# Fitting a nanobody to a Thermus hydrogenase chaperone

The site on this Thermus HypC/HybG/HupF family hydrogenase formation chaperone posed a problem of mixed chemistry. Its strands and loops set aromatic and aliphatic side chains, which favor burial, beside charged and polar groups, which need water or a partner.

Target sequence: MCLAIPGRIVELLDENDHFAVVEVAGVRRKINVDLLKQEGVRPGDWVLIHVGFAMSKVSEEQAQAQLRLLAMLDEEAQAVEEVQGYRFD

Starting nanobody: QVQLQESGGGLVQAGGSLRLSCAASGSISGVDGITWYRQAPGKQREWVATMLGEGMLFYASSVEGRFTLSRDNAKNTVYLQMNSLKPEDTAVYYCNLLRDDDAYWGQGTQVTVSS

Structure prediction before any mutation:
């Protein structure tokens, strides 16, 4: 299962609401929100993002839990990379 | 720096079919997604259908069951097969390609469905 990345909607880019600016880990990115059209999205909403597309709306609690999971996985990957990068050249 | 060109639009009677093409100037096998939109005169641009890069398909409820997305990676082309067309489907249809936070648009192709 691919882990989606949480982001918070900052603004909608047009009156048609096809794209939004979403803040992802402190970086603002343009995200397509068409898959959430029926539910609607507003600034302040949290969404899970898959490769440039918002897939679902989530609560802030769910978003923070996902961010903690991603941070834990990143620390494990960095630890493995440091061990694998150590070599006698 | 992807350029898109839509084609296949035209005049068709209600109940008929058309197939739209969206040809890209580069490979489509690495894109984030390709989306069709449509805009009728005096109305907002409406989402029609999306193909994600890995092949997942999503349709607006107004076209589900009548429209079908497909692609030909060798030709760098995405297709929108439109069956059982209704006068309400009359619009300019636009293709949009999303890659690495960049959105690319075609010029549009007119579809007119007469009753």
């Amino acid at each position: 299962m691919c882990l989606a990345i949480p982001g918070r909607i900052v603004e909608l880019l047009d009156e048609n609401d096809h794209f939004a600016v979403v803040e992802v880990a402190g970086v603002r990115r343009k995200i397509n929100v068409d898959l959430l059209k029926q539910e609607g999205v507003r600034p302040g909403d949290w969404v899970l993002i898959h490769v440039g597309f918002a897939m679902s709306k989530v609560s802030e609690e769910q978003a923070q839990a996902q961010l903690r999971l991603l941070a834990m996985l990143d620390e494990e990957a960095q630890a493995v990379e440091e061990v694998q990068g150590y070599r006698f050249d | 720096q992807v350029q898109l060109q839509e084609s296949g639009g035209g005049l068709v009677q209600a109940g008929g079919s058309l197939r739209l093409s969206c040809a890209a100037s580069g490979s489509i096998s690495g894109v984030d997604g390709i989306t069709w939109y449509r805009q009728a005169p005096g109305k907002q641009r409406e989402w029609v259908a999306t193909m994600l890069g890995e092949g997942m398909l999503f349709y607006a409820s107004s076209v589900e069951g009548r429209f079908t997305l497909s692609r030909d990676n060798a030709k760098n082309t995405v297709y929108l097969q439109m069956n059982s067309l209704k006068p309400e489907d009359t619009a300019v249809y636009y293709c949009n390609l999303l890659r690495d936070d960049d959105a690319y648009w075609g010029q549009g192709t007119q579809v007119t469905v007469s009753s």

All structures and binding effects here were model predictions, and experiments might disagree. Numbering ran sequentially along each chain, without an antibody scheme.

In the starting design, the first lead, binder framework residues Tyr37 and Trp47 lay against target Asp34. The binder's CDR2 and CDR3 loops flanked target Phe53.

## Trp33, Phe35 and Ile52

The binder received tryptophan in place of Gly33, phenylalanine in place of Thr35 and isoleucine in place of Leu52. Gly33 had grazed target Phe53, Thr35 had brushed target Asn32, Asp34 and Phe53, and Leu52 had rested on target Phe53 and Met55.

Compared with the current lead, this produced far looser predicted binding. No reliable pose emerged. Two new rings may have crowded the interface, but no substitution could be blamed individually.

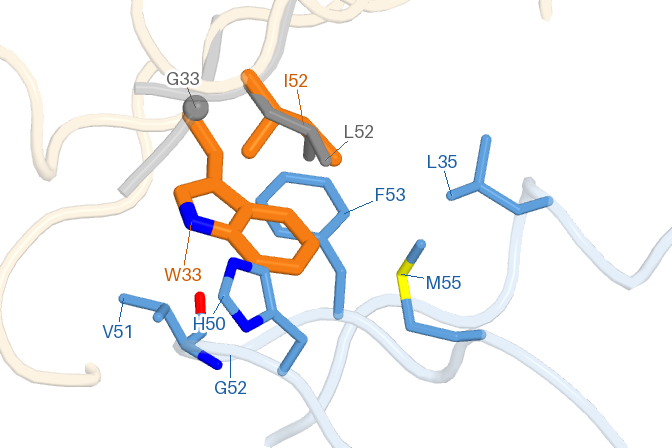
Trp33 and Ile52 overlaid on the earlier pose near target Val51, Phe53 and Met55, with old side chains gray, new ones orange and target residues blue. These views use one predicted model apiece and draw its polar contacts as dashes; the description keeps to bonds found in a majority of the models.

## Ile58, Val96 and Tyr98

This mutant had isoleucine in place of Phe58, valine in place of Asn96 and tyrosine in place of Leu98. On the target, Phe58 had met Leu35, Asn96 had skimmed Phe19, and Leu98 had lain against Phe19, Gly52 and Phe53.

With these substitutions, predicted affinity fell steeply. The complex was too uncertain to read, though two hydrophobic contacts had been altered at once.

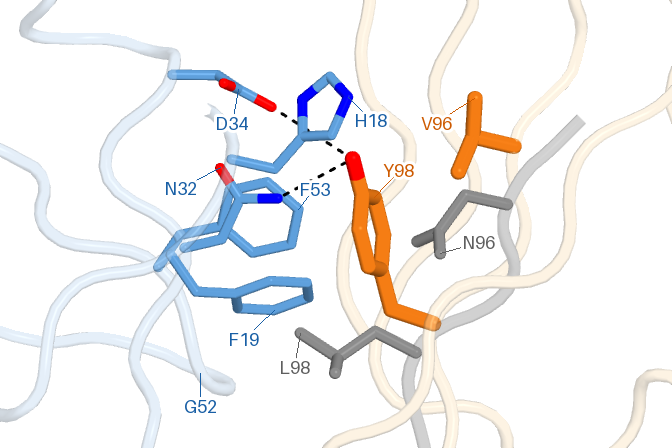
Tyr98 and Val96 with target Phe19, Asn32, Gly52 and Phe53.

## Asp33

Aspartate went in place of Gly33, the CDR1 residue just within reach of target Phe53.

The mutant's modelled grip was far looser than before, and its position was unresolved. This spot may have had little room for a side chain, or the loop may have needed glycine's flexibility.

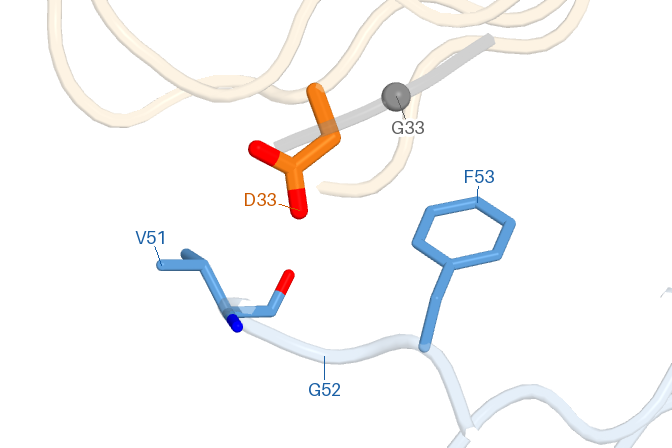
Asp33 with target Val51, Gly52 and Phe53.

## Tyr98

Tyrosine in place of Leu98 came alone this time, at the CDR3 contact with target Phe19, Gly52 and Phe53.

The prediction was for much weaker binding than the current lead's, without a dependable pose. The ring's size or its hydroxyl could have been responsible.

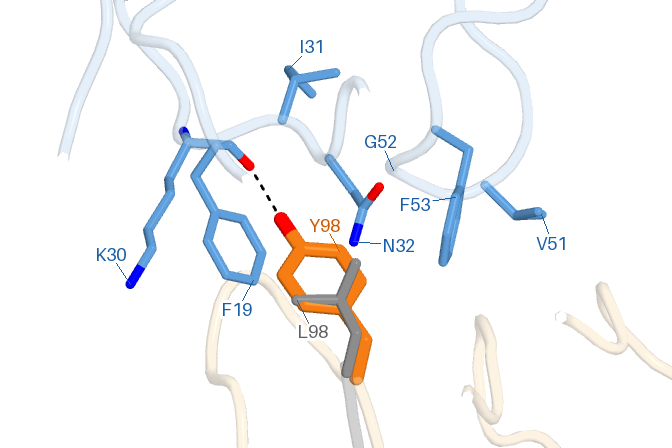
Tyr98 with target Phe19, Asn32, Gly52 and Phe53.

## Pro33, Asp54 and Ala98

The binder took proline in place of Gly33, aspartate in place of Glu54 and alanine in place of Leu98. Gly33 and Leu98 had both bordered target Phe53, and Glu54 had hydrogen-bonded to target His50.

Against the current lead, these gave much looser computed binding and no settled placement. A stiffer loop, a shorter acid and lost hydrophobic surface were all possible causes.

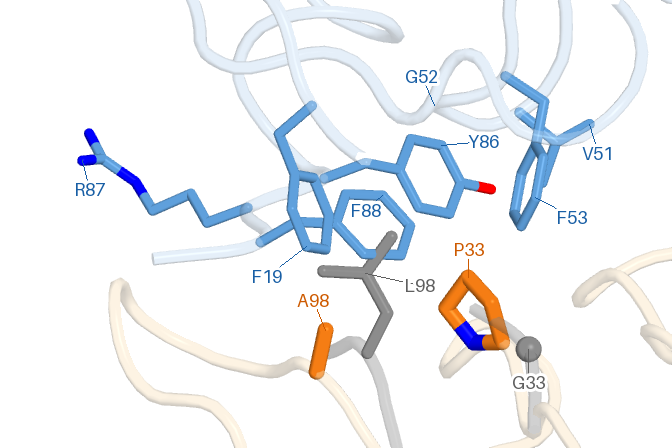
Ala98 and Pro33 with target Phe19, Phe53, Tyr86 and Phe88.

## Leu35 and Ser58

This mutant carried leucine in place of Thr35, which had lightly touched target Asn32, Asp34 and Phe53, and serine in place of Phe58, the neighbor of target Leu35.

Its expected affinity dropped sharply, and no trustworthy complex formed. Serine probably covered the target leucine poorly, although the other substitution may also have mattered.

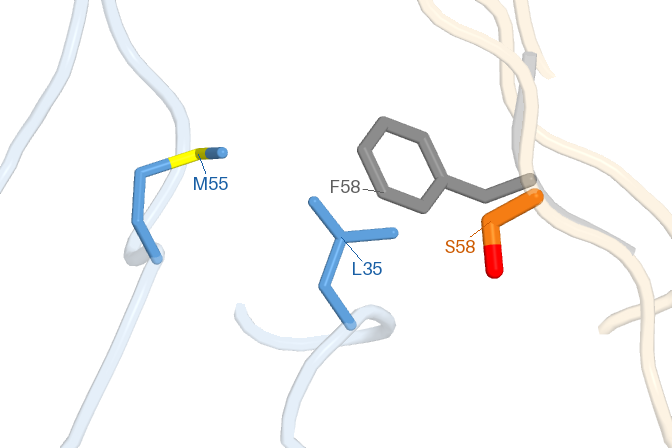
Ser58 overlaid on the earlier pose beside target Leu35 and Met55.

## Ile54 and Ser58

Isoleucine in place of Glu54 accompanied serine in place of Phe58. The old CDR2 residues had engaged target His50 and Leu35, respectively.

The predicted hold on the target was far weaker, with the pose again in doubt. A hydrogen-bonding group and an aromatic ring had gone together, so their costs could not be separated.

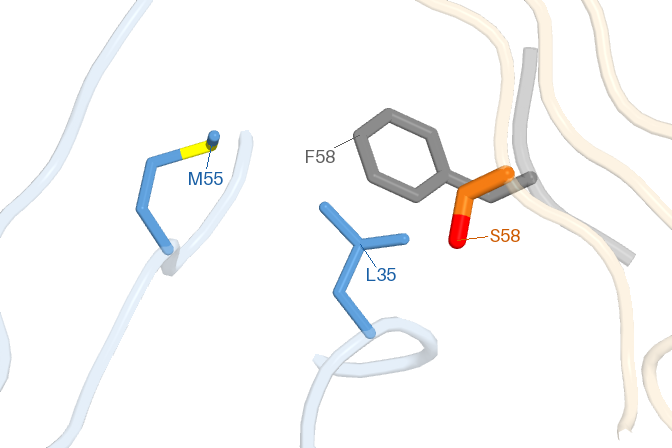
Ser58 with target Leu35 and Met55.

## His98

Histidine went in place of Leu98, whose side chain had nestled against target Phe19, Gly52 and Phe53.

The mutant was computed to bind far more loosely than the current lead and lacked a credible pose. Taken with tyrosine, this suggested that polar rings suited this largely nonpolar patch poorly.

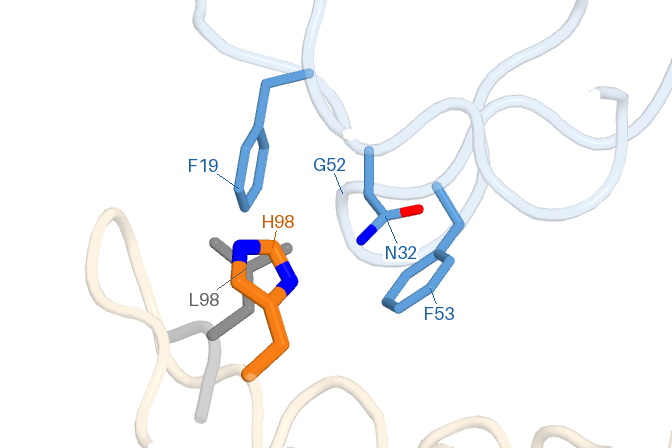
His98 with target Phe19, Asn32, Gly52 and Phe53.

## Asp31 and Glu101

The binder received aspartate in place of Val31, which had no persistent target contact, and glutamate in place of Asp101, which had formed a salt bridge with target Arg29.

The pair produced tighter predicted binding, and this mutant became the current lead. Asp31 grazed target Val51, while Glu101 lay along target Arg29 and hydrogen-bonded to the backbone of target Lys30. Binder Leu52 gained contact with target Val51, but binder Asp32, Glu54 and Ala103 lost their close contacts with target Val51, His50 and Phe19, respectively. Glutamate's longer reach may have helped, though neither substitution was tested alone.

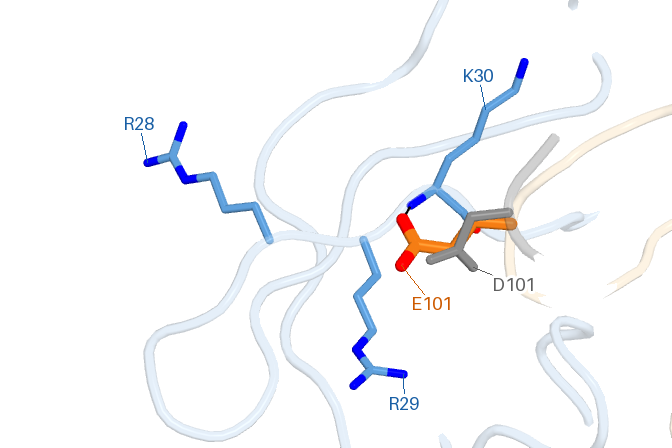
Glu101 with target Arg28, Arg29 and Lys30.

## Met58

Methionine went in place of Phe58, which had rested against target Leu35.

With methionine there, predicted affinity fell far below the current lead's, and no pose was convincing. Hydrophobicity alone seemed insufficient, perhaps because a flexible chain could not replace a flat ring.

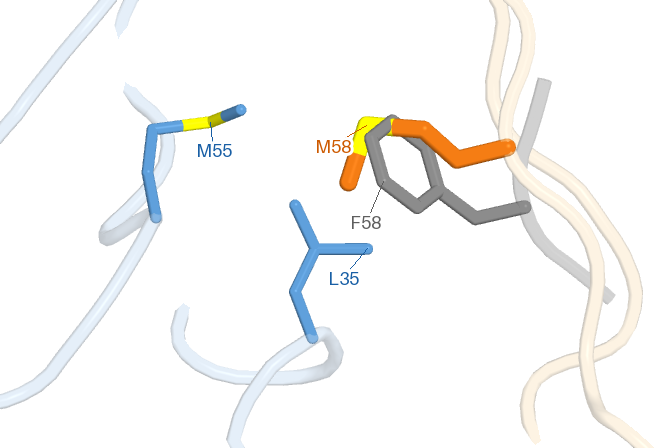
Met58 with target Leu35 and Met55.

## Tyr33 and Arg98

This mutant had tyrosine in place of Gly33 and arginine in place of Leu98. Gly33 had skimmed target Phe53, and Leu98 had met target Phe19, Gly52 and Phe53.

Its modelled grip was much looser, and it adopted a different pose. Tyr33 hydrogen-bonded to target Arg68 and the Ala65 backbone and touched target Leu69 and Met72. Arg98 met target Met72 and formed a salt bridge with target Glu75. The move suggested that the original site could not accommodate the pair.

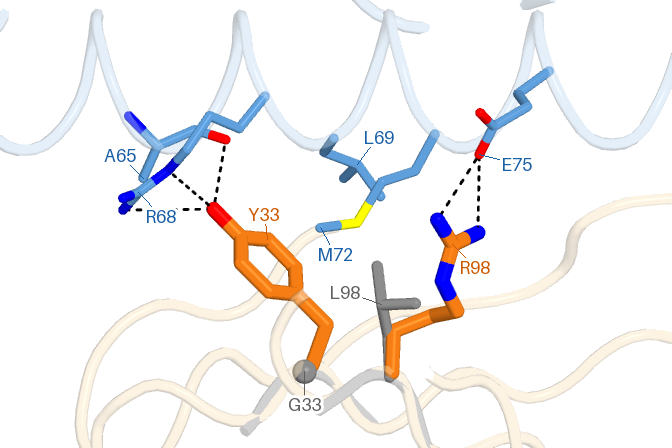
Arg98 and Tyr33 with target Ala65, Arg68, Leu69, Met72 and Glu75, the old binder overlaid on the new pose.

## Tyr32, Tyr58 and Glu103

The binder took tyrosine in place of Asp32, tyrosine in place of Phe58 and glutamate in place of Ala103. Asp32 had no lasting contact by then, Phe58 had met target Leu35, and Ala103 had only brushed target Phe19.

The prediction was for stronger binding, so all three were carried forward in the current lead. Tyr32 grazed target Val51, Tyr58 kept a ring on target Leu35, and Glu103 lay against target Phe19 while forming a salt bridge with target Lys30. Binder Thr50 reached target Leu35, and binder Asp100 made a backbone-to-backbone hydrogen bond with target Val51, while Glu101 lost its bond to the target's Lys30 backbone. The new charge pair was a plausible but unisolated contributor.

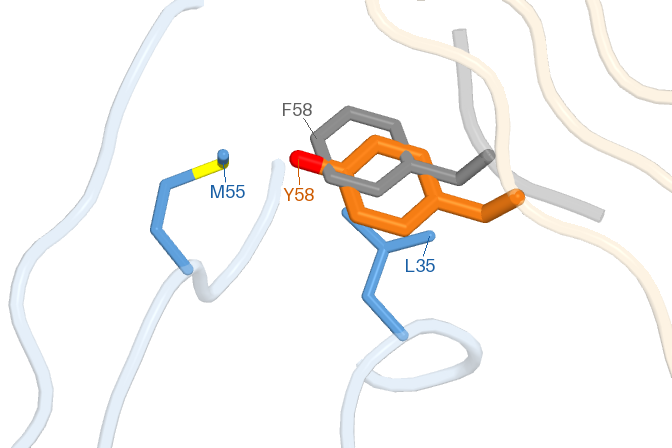
Tyr58 with target Leu35 and Met55.

## Met31

Methionine went in place of Asp31, which had lightly touched target His50 and Val51.

Compared with the current lead, this produced looser predicted binding. Met31 made fuller contact with target Val51, so the contacts did not explain the loss.

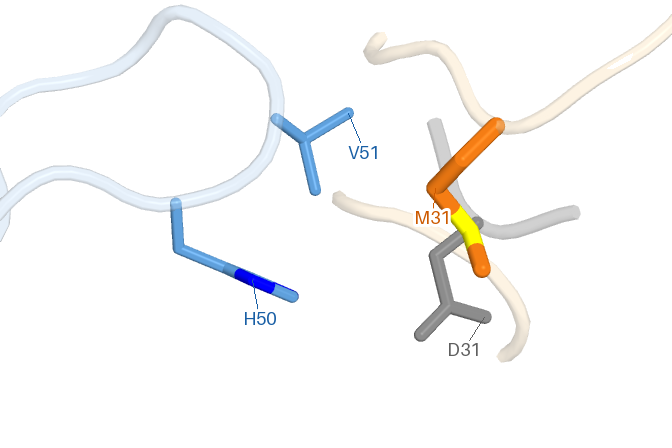
Met31 with target His50 and Val51.

## Ile98

The binder received isoleucine in place of Leu98, which in this lead sat against target Gly52 and Phe53.

Computed affinity held about steady, and leucine was retained. Ile98 touched target Phe19 and Asn32 as well as Gly52 and Phe53. An equally large nonpolar side chain apparently did much the same job.

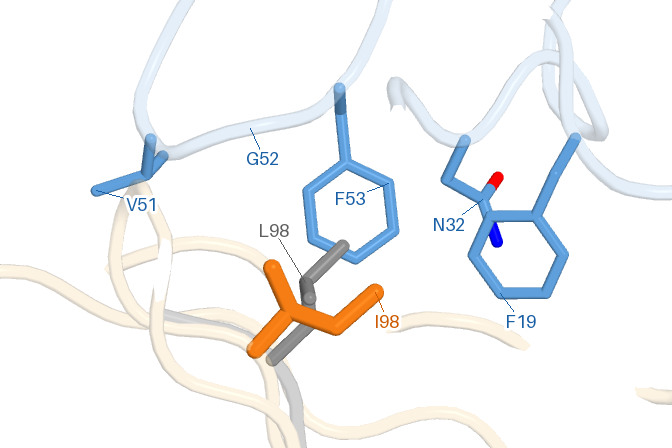
Ile98 with target Phe19, Asn32, Gly52 and Phe53.

## Glu31 and Ser52

This mutant carried glutamate in place of Asp31, at the fringe of target His50 and Val51, and serine in place of Leu52, which had covered target Phe53 and Met55.

Its predicted grip was far looser, with no reliable placement. Lost hydrophobic cover at binder position 52 seemed the likelier cause, but it was not tested separately.

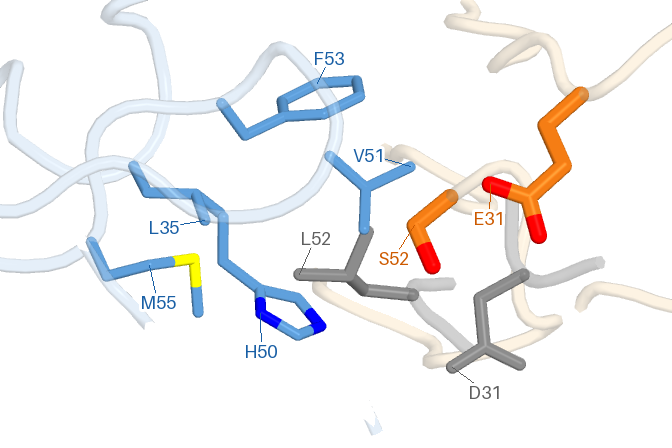
Ser52 and Glu31 with target His50, Val51, Phe53 and Met55.

## Phe98

Phenylalanine went in place of Leu98, the binder's contact with target Gly52 and Phe53.

The mutant was predicted to bind more tightly and became the current lead. Phe98 spread across target Phe19, Lys30, Ile31, Asn32, Gly52 and Phe53. Binder Tyr58 reached target Met55, and Glu101 settled against target Lys30 and regained its backbone hydrogen bond, while Asp100 lost its bond to target Val51. A nonpolar ring probably filled the patch better than leucine or isoleucine. The contrast with tyrosine and histidine pointed to polarity more than size, although those were tried on the starting design.

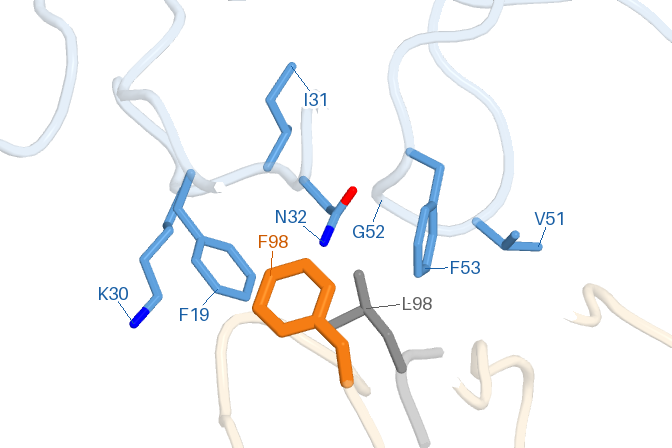
Phe98 with target Phe19, Lys30, Ile31, Asn32, Gly52 and Phe53.

## What the target wanted

The Phe98 mutant was the best overall, with a confidently modelled interface and far stronger predicted binding than the start. It carried the new residues Asp31, Tyr32, Tyr58, Phe98, Glu101 and Glu103.

Final sequence: QVQLQESGGGLVQAGGSLRLSCAASGSISGDYGITWYRQAPGKQREWVATMLGEGMLYYASSVEGRFTLSRDNAKNTVYLQMNSLKPEDTAVYYCNLFRDEDEYWGQGTQVTVSS

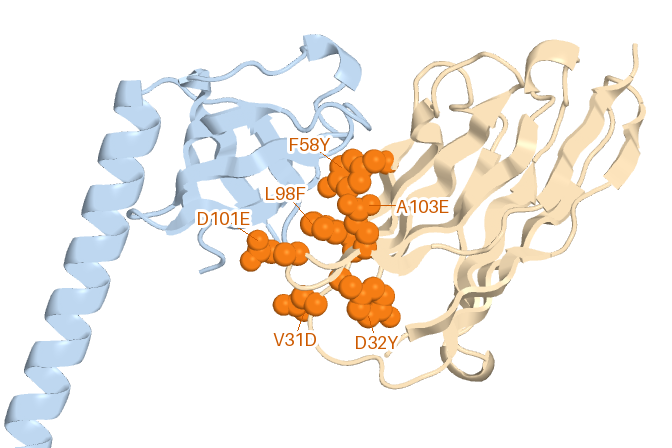
The final complex, with the target pale blue, the binder pale orange and side chains that differ from the start as orange spheres.

The predictions favored a hydrophobic center bordered by acids. Binder position 98 did best with phenylalanine between target Phe19 and Phe53, and position 58 with an aromatic ring over target Leu35. Binder Thr50 and Leu52 stayed against target Phe53. At the edge, Glu101 and Glu103 paired with target Arg29 and Lys30, though neither was tested alone. Framework Tyr37, Arg45 and Trp47, never varied, held the region around target His18, Asn32, Asp34 and Leu35.

The predictions argued against polar rings at binder position 98, methionine at 31 or 58, and aspartate at 33. Every other replacement of binder Gly33, Thr35 or Leu52 also fared poorly, but only in combinations, so keeping those residues was the cautious choice.